The target is a uracil DNA glycosylase superfamily protein from Pseudomonadota.

Target sequence: MPNSLSIFYHHAHVDEPKSLGDTAILTHRLAQLSVSHIAPLTAFVEDLRSQRNLTHEIPHFDPFDGGTLAECLFLLEAPGSRAVESGFISRNNPDETAKNFFTFNREAGLDRRRTVVWNVVPWYVGTGQKIRPVTLKDIRDAEPALRSLLPLLPNLKVVVLVGQKPPERKRCFGN

Starting minibinder sequence: MEALLEAILEALEELLDDDDDDDDDDDDDKKKRLKRFIKESVEFAAEIFKGDDKGKKPKLLKKLDGLSIYTFPGIIIITRN

Predicted complex (target, then binder):
């Protein structure tokens, strides 16, 4: 086979940190929004965008992850600006958190097709490019979305909630 | 399903408690902390799927309706039995 065909297959299957910063790779990922393991989640996102009148501030689930077949759900707080720009909640986004998530999963031997990554608050919280901390009110507003999502993940065995706060050192009750 | 949703919502309230009182973290400290939480989250999830529970078992444990709830600092993990 000529090297051209090998290069074509490589682009179609690129799975590297920050690779969604490349427009060709992003275009290939966008073309997979209707594949069977992701299509119900794509429909969920489209319905949520319509309900909230938010077109681009709710990124899609990543077709490279497990989608509806996932056994493990990682829930972070809210999408970052790079996820809004790429249109995906993806460990391939060109940001540090995504790269860390990619690297640690690979090092731990946890196959991404068994997992799905999402956010408790599915929409961008912030103004312009400045993200804001998630509040309890944001979580209450997002509860109906979470309630609608969980039945679409019938194979879940593990849910992992990742916070950002210092553990138990916020209030010094010392003297 | 309803038990799972309730467990998730309760865990989120614990993870976000008193966020408004702490402004002394700088951005580098928050990034390092999140990186650590992600690493520990992924490593524990991987151990669950291997069926190998040597090593780590940070638990706190509540058991609710067929769920087991574990905690690390900054992380809550809910598993089905």
């Amino acid at each position: 086979m000529p090297n051209s065909l090998s290069i074509f297959y490589h682009h179609a299957h690129v799975d590297e940190p920050k690779s969604l910063g490349d427009t060709a790779i992003l275009t290939h990922r966008l073309a997979q929004l209707s594949v069977s393991h992701i299509a119900p989640l794509t429909a969920f996102v489209e319905d949520l965008r319509s309900q909230r009148n938010l077109t681009h501030e709710i990124p899609h689930f990543d077709p490279f992850d497990g989608g509806t077949l996932a056994e493990c759900l990682f829930l972070l707080e809210a999408p970052g600006s790079r996820a809004v720009e790429s249109g995906f909640i993806s460990r391939n986004n060109p940001d540090e958190t995504a790269k860390n998530f990619f690297t640690f999963n690979r090092e731990a031997g946890l196959d991404r097709r068994r997992t799905v990554v999402w956010n408790v608050v599915p929409w961008y919280v912030g103004t312009g490019q400045k993200i804001r901390p998630v509040t309890l009110k944001d979580i209450r507003d997002a509860e109906p979305a979470l309630r609608s999502l969980l039945p679409l993940l019938p194979n879940l065995k593990v849910v992992v909630l990742v916070g950002q706060k210092p553990p138990e050192r916020k209030r010094c009750f010392g003297n | 399903m309803e038990a799972l949703l309730e467990a998730i919502l309760e865990a989120l309230e614990e993870l976000l408690d008193d966020d408004d009182d702490d402004d002394d973290d700088d951005d580098d400290d928050k990034k390092k902390r999140l990186k650590r939480f992600i690493k520990e989250s992924v490593e524990f999830a991987a151990e669950i799927f291997k069926g190998d529970d040597k090593g780590k078992k940070p638990k706190l444990l509540k058991k609710l309706d067929g769920l087991s709830i574990y905690t690390f600092p900054g992380i809550i993990i809910i598993t089905r039995n």

Every structure and binding effect here is predicted by computer rather than measured.

In round 1, can a binder with M to L at position 1 and I to V at position 78 out-bind the starting design?

Result: No, it is predicted to fall far short, and the start remains the working design. L1 keeps the contact with target L150 and adds P151, while V78 keeps its strand's backbone hydrogen bond to target V159. Binder R33 loses its hydrogen bond to target Q164, but the contacts do not show which mutation is responsible.

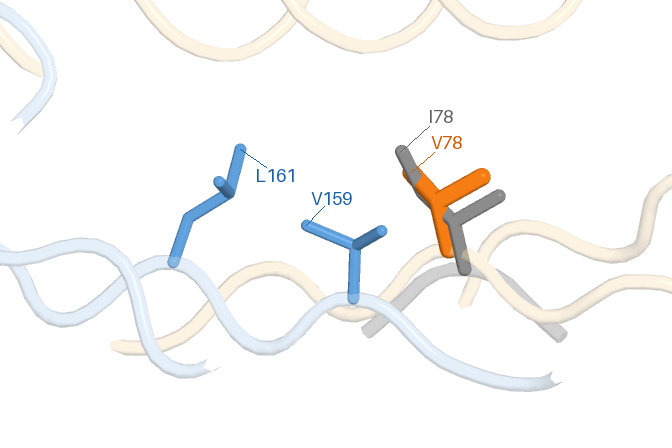
Binder I to V at position 78 beside target V159 and L161, with the old side chain gray, the new one orange and target residues blue. In every panel, a dashed line is a polar contact in that particular model; the text goes by what most predictions agree on, which may be fewer bonds.

In round 2, does L to A at position 4 make a stronger binder than the working design, or a weaker one?

Result: A weaker one, as modelled, so it is dropped. L4, in the binder's first helix, rests against target V159. Alanine makes no lasting target contact, probably because it is too short to cover this hydrophobic spot.

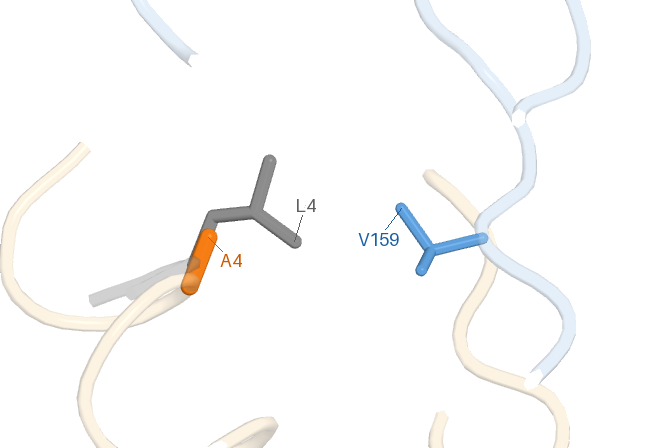
Binder L to A at position 4, with target V159.

In round 3, does R to L at position 80 strengthen, weaken or preserve binding?

Result: Preserves it, by this estimate, and R80 stays. Both residues contact target K157 and hydrogen-bond to its backbone, and leucine also reaches V158. A bond between backbones needs no particular side chain, which may explain the tolerance at this end of the strand.

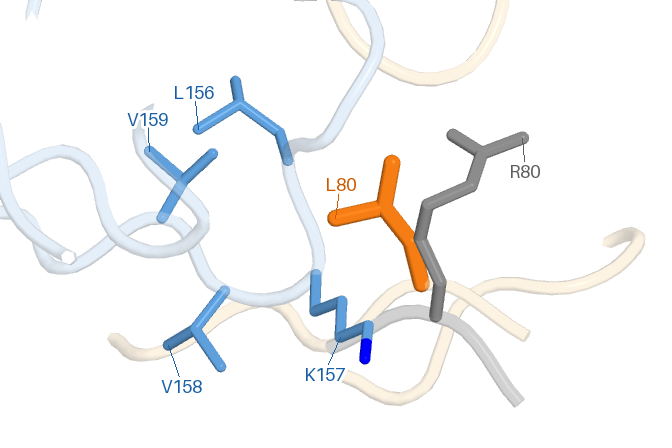
Binder R to L at position 80, with target L156, K157, V158 and V159.

In round 4, how does a binder with D to Y at position 17 and I to D at position 38 fare?

Result: It fares far worse in the prediction, and both mutations are discarded. In the loop, Y17 gains contact and a hydrogen bond with target L136. In the second helix, I38 lies against target F101 and F104, whereas aspartate only grazes F104, and the binder shifts. A charge on this aromatic surface is a likely cause, though it is not tested alone.

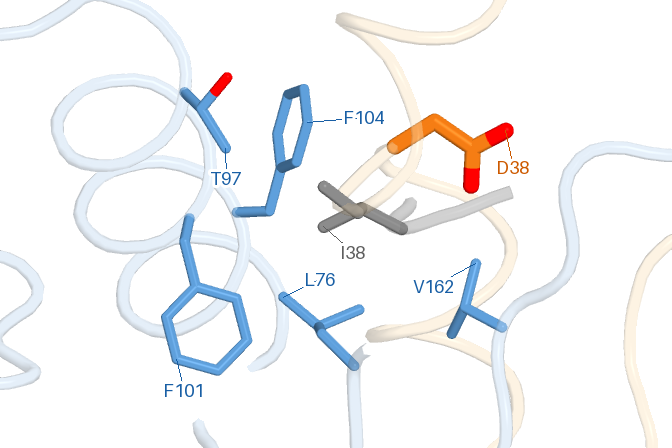
Binder I to D at position 38, with target residues including F101 and F104.

In round 5, what is the verdict on K to V at position 39 with V to T at position 42?

Result: Unfavourable, with weaker predicted binding, so neither is kept. V39 touches target F104 as lysine does. T42 hydrogen-bonds to target N105 but gives up valine's contacts with F74 and F101. The new polar bond may not repay that lost hydrophobic contact, although either mutation could contribute.

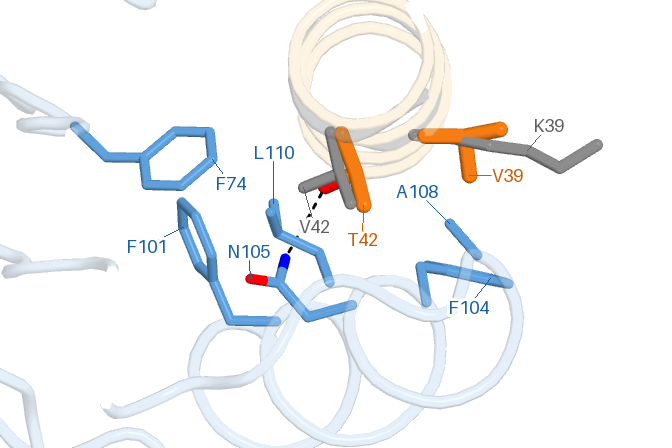
Binder K to V at position 39 and V to T at position 42, with target F74, F101, F104 and N105.

In round 6, is binding gained or reduced with F to S at position 49 and R to I at position 80?

Result: Neither; predicted binding is about the same, and the working design stands. F49, in the second helix, spreads across target E71, C72, L110, R114 and V158, whereas serine makes just a backbone hydrogen bond to R114. I80 keeps its bond to target K157 and adds contact with L156. Either the ring matters little or I80 compensates.

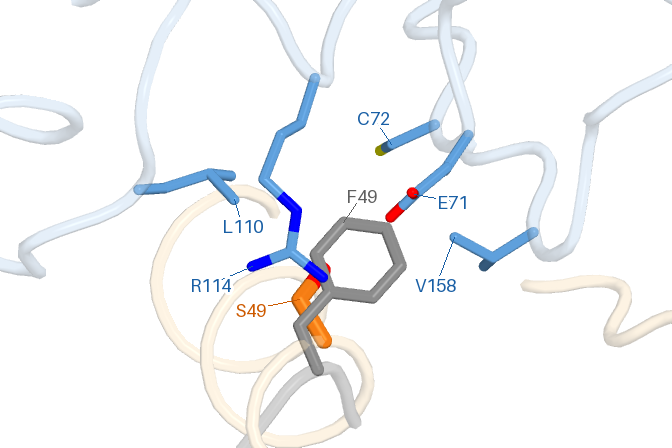
Binder F to S at position 49, with target E71, C72, L110, R114 and V158.

In round 7, can a binder with L to G at position 15 out-bind the working design?

Result: No, its computed binding is weaker, and L15 stays. Leucine meets target L161 and G163, while glycine merely brushes Q164 and K165. Binder R33 also loses its hold on target Q164 through P166. Glycine removes hydrophobic surface and may loosen the end of the first helix.

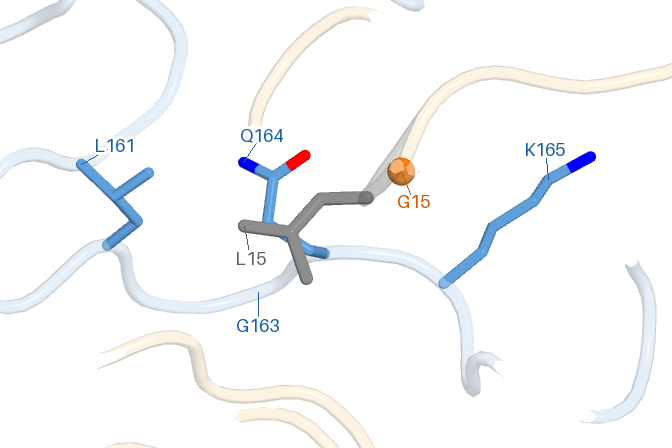
Binder L to G at position 15, with target L161, G163, Q164 and K165.

In round 8, does F to H at position 37 make a stronger binder or a weaker one?

Result: Neither; it is predicted to bind equivalently and is not adopted. F37, in the second helix, lies against target G163 and Q164. Histidine instead hydrogen-bonds to the G163 backbone, apparently an even trade beside a loop that offers polar partners.

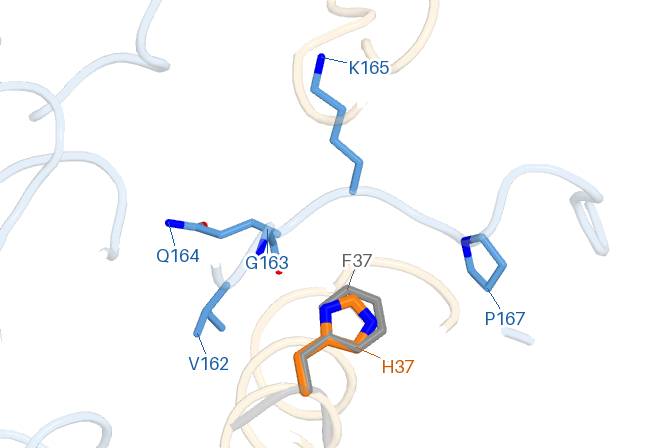
Binder F to H at position 37, with the target loop around G163 and Q164.

In round 9, does L to A at position 12 strengthen, weaken or preserve binding?

Result: Strengthens it, by this estimate, and A12 enters the working design. Leucine contacts target V120, I139 and L161, and alanine retains V120 and I139. Binder A11 now reaches target L161, and binder E13 meets target L136 and I139. The smaller side chain plausibly lets the first helix settle closer, even though binder L4 loses touch with target V159.

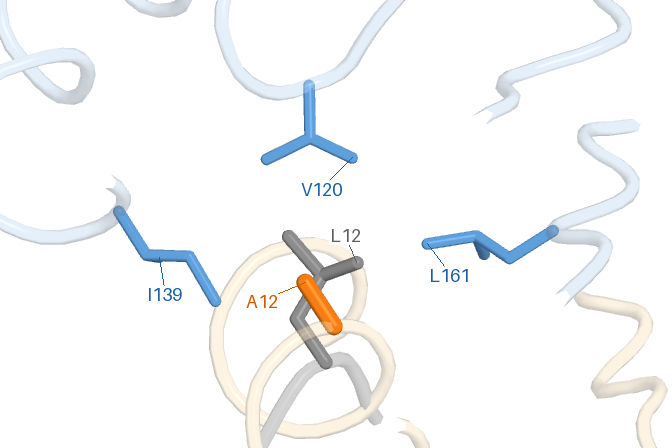
Binder L to A at position 12, with target V120, I139 and L161.

In round 10, how does a binder with F to L at position 49 and I to R at position 76 fare?

Result: It fares better in the prediction, and both mutations join A12 in the working design. L49 keeps target E71 and R114 and exchanges C72 and L110 for K157 and V158. R76 preserves the strand's backbone bond to target L161 and also leans against that residue, perhaps through its long hydrocarbon stem. The gain cannot be assigned to either mutation alone.

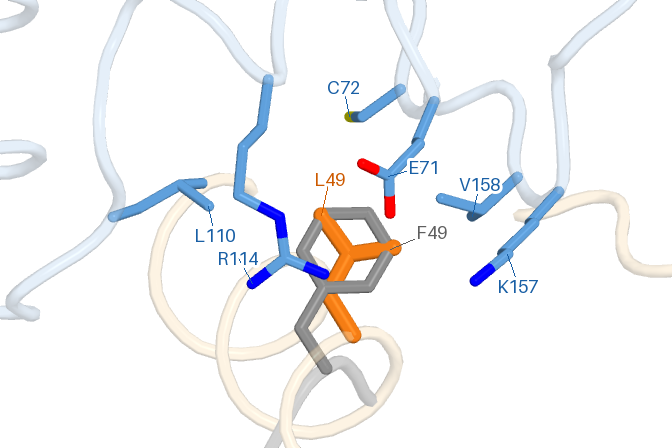
Binder F to L at position 49, with target E71, C72, L110, R114, K157 and V158.

In round 11, what is the verdict on L to M at position 9?

Result: Neutral, with modelled binding essentially unchanged, so L9 stays. From the first helix, leucine touches target E143 and L146, and methionine touches I139 and E143. Similarly sized hydrophobic side chains seem interchangeable here.

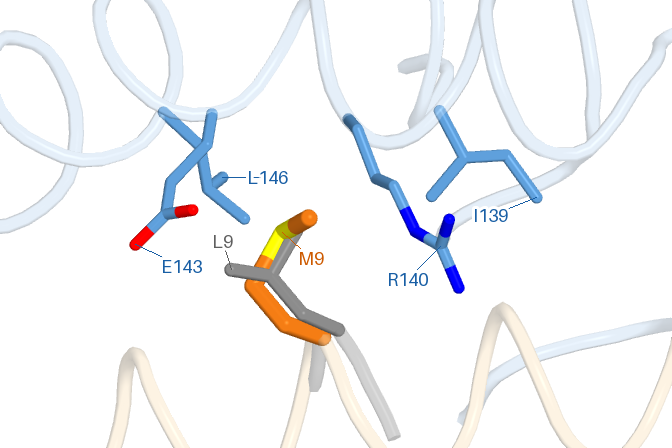
Binder L to M at position 9, with target I139, R140, E143 and L146.

In round 12, is binding gained or reduced with L to Y at position 34?

Result: Neither, according to the prediction, and L34 remains. Leucine in the second helix only skims the target, whereas tyrosine settles against T97, Q164, K165 and P166. Binder D17 and R33 lose interactions with target Q164, which may cancel the benefit.

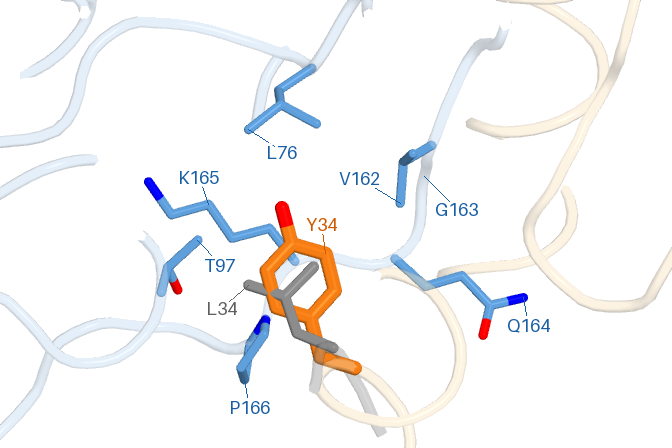
Binder L to Y at position 34, with target residues including T97, Q164, K165 and P166.

In round 13, can a binder with I to L at position 38 out-bind the working design?

Result: No, it is predicted to tie, so I38 is retained. Leucine keeps target F101 and F104 and adds L76 and V162. Either hydrophobic shape appears to suit this aromatic patch, and the extra contacts bring no clear advantage.

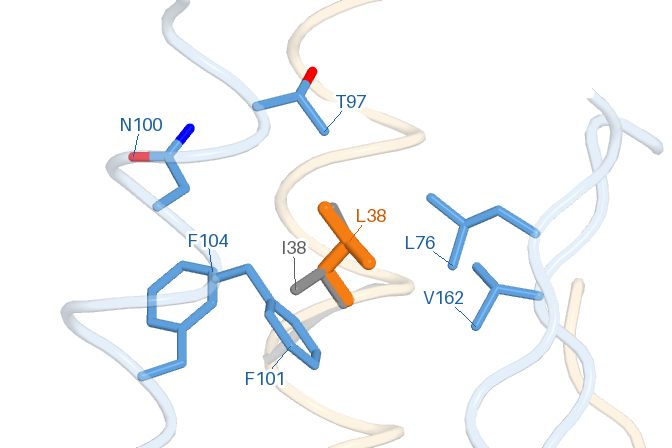
Binder I to L at position 38, with target residues including L76, F101, F104 and V162.

In round 14, does L to M at position 9 with K to E at position 31 make a stronger binder or a weaker one?

Result: Neither; computed binding is equivalent, and the pair is set aside. M9 again trades target L146 for I139. K31, in the second helix, has no stable target contact, while glutamate sits near target E96. Any repulsion between these like charges seems too small to matter.

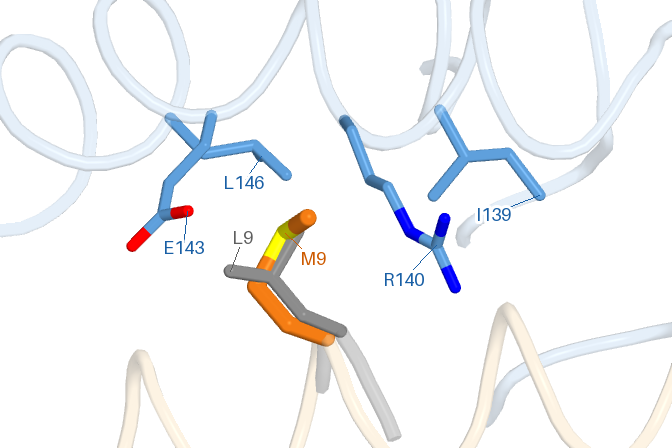
Binder L to M at position 9, with target I139, R140, E143 and L146.

In round 15, does L to F at position 5 with K to E at position 31 strengthen, weaken or preserve binding?

Result: Preserves it, by this estimate, leaving the working design as it is. F5 keeps leucine's contacts with target L146, R147 and L150 and adds E143, while E31 again approaches target E96. This target helix seems to accommodate a ring without rewarding it.

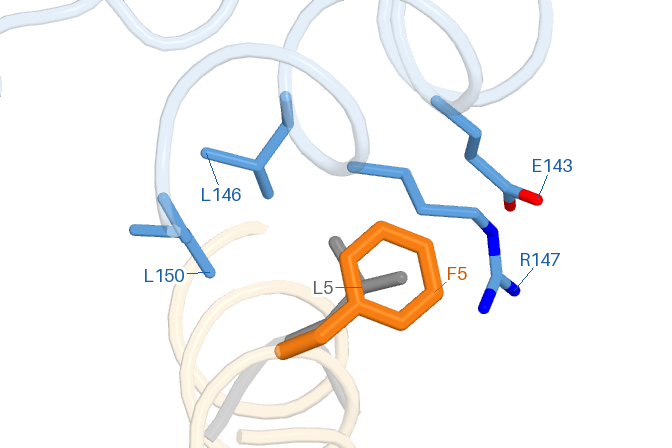
Binder L to F at position 5, with target E143, L146, R147 and L150.

In round 16, how does a binder with I to T at position 78 fare?

Result: It fares far worse in the prediction and is discarded. I78 bonds to the backbone of target V159 and rests against L161. Threonine holds neither, the binder shifts, and binder Y70 pairs with target V159 instead. Isoleucine's hydrophobic bulk probably helps seat the strand, which would also fit the loss with the smaller valine in round 1.

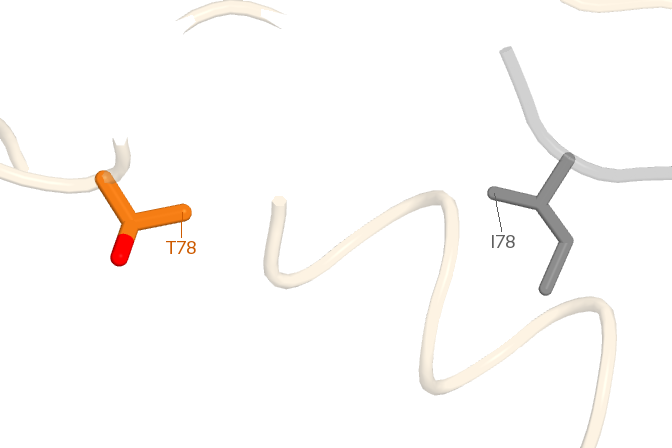
Binder I to T at position 78, with the old binder laid onto the new pose and no target residue near enough to draw.

In round 17, what is the verdict on L to K at position 16 with I to L at position 38?

Result: Neutral, as modelled, and neither is carried forward. In the loop, L16 contacts target V134, T135, L136 and I139. Lysine keeps L136 and I139, hydrogen-bonds to the V134 backbone and forms a salt bridge with target E77, while L38 still meets target F101 and F104. The polar bonds may just offset lost contacts, including those of binder D17 with target Q164 and K165.

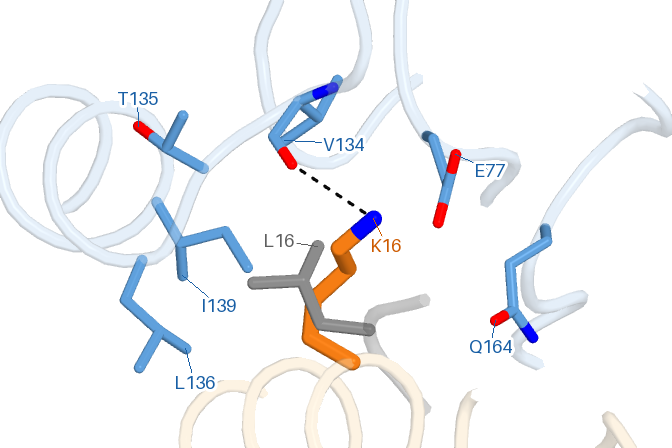
Binder L to K at position 16, with target residues including E77, V134, L136 and I139.

In round 18, is binding gained or reduced with L to V at position 34?

Result: Neither; predicted binding holds steady, and L34 stays. Valine replaces leucine's glancing contacts with a firmer one at target Q164, while binder D17 loses target Q164 and K165. Together with the tyrosine variant, this suggests that size matters little here.

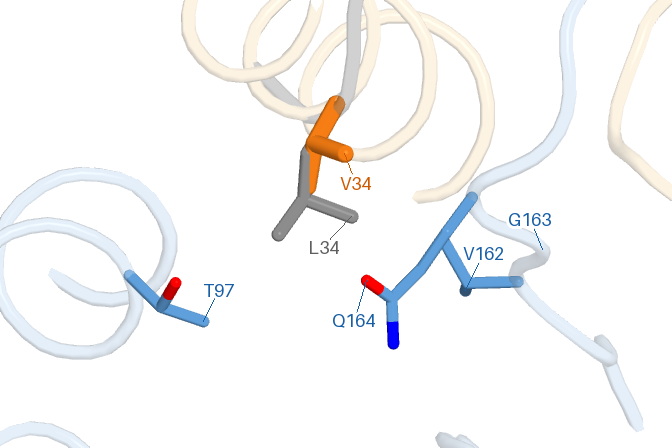
Binder L to V at position 34, with target T97, V162, G163 and Q164.

The best design overall comes from round 10. It carries L to A at position 12, F to L at position 49 and I to R at position 76, and is predicted to bind better than the start, with a confidently modelled interface.

Final sequence: MEALLEAILEAAEELLDDDDDDDDDDDDDKKKRLKRFIKESVEFAAEILKGDDKGKKPKLLKKLDGLSIYTFPGIRIITRN

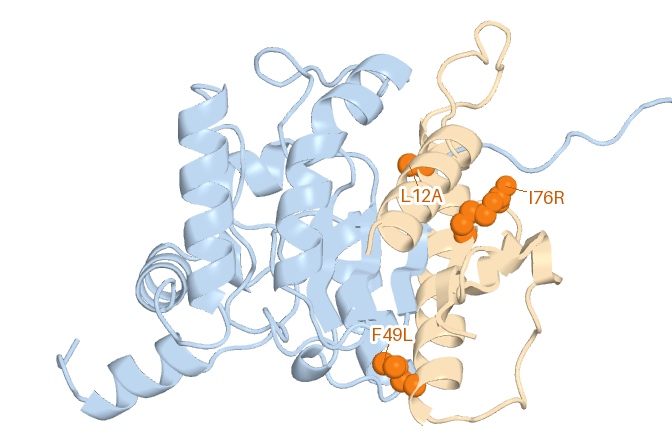
The whole final complex, with the target pale blue, the binder pale orange and side chains that differ from the start as orange spheres.

The predictions favor a binder that pairs a strand with target V159 and L161 and flanks it with hydrophobic helix faces. In the strand, they favor isoleucine at binder position 78, while position 80 is permissive. In the first helix, they favor leucine at 4 and 15, a sizeable hydrophobic residue at 5 and 9, and a small alanine at 12, facing target V120 and I139. In the second helix, they favor isoleucine or leucine at 38 and valine at 42, against the aromatic patch of target F74, F101 and F104. L49 and R76 are favored as a pair.

Extra contacts at binder positions 16, 34 and 37 bring no predicted gain. The changes to avoid are trimming the leucines at 4 or 15, putting a smaller or polar residue at 78 and, on the weaker evidence of paired mutations, placing charged or polar groups at 38 or 42.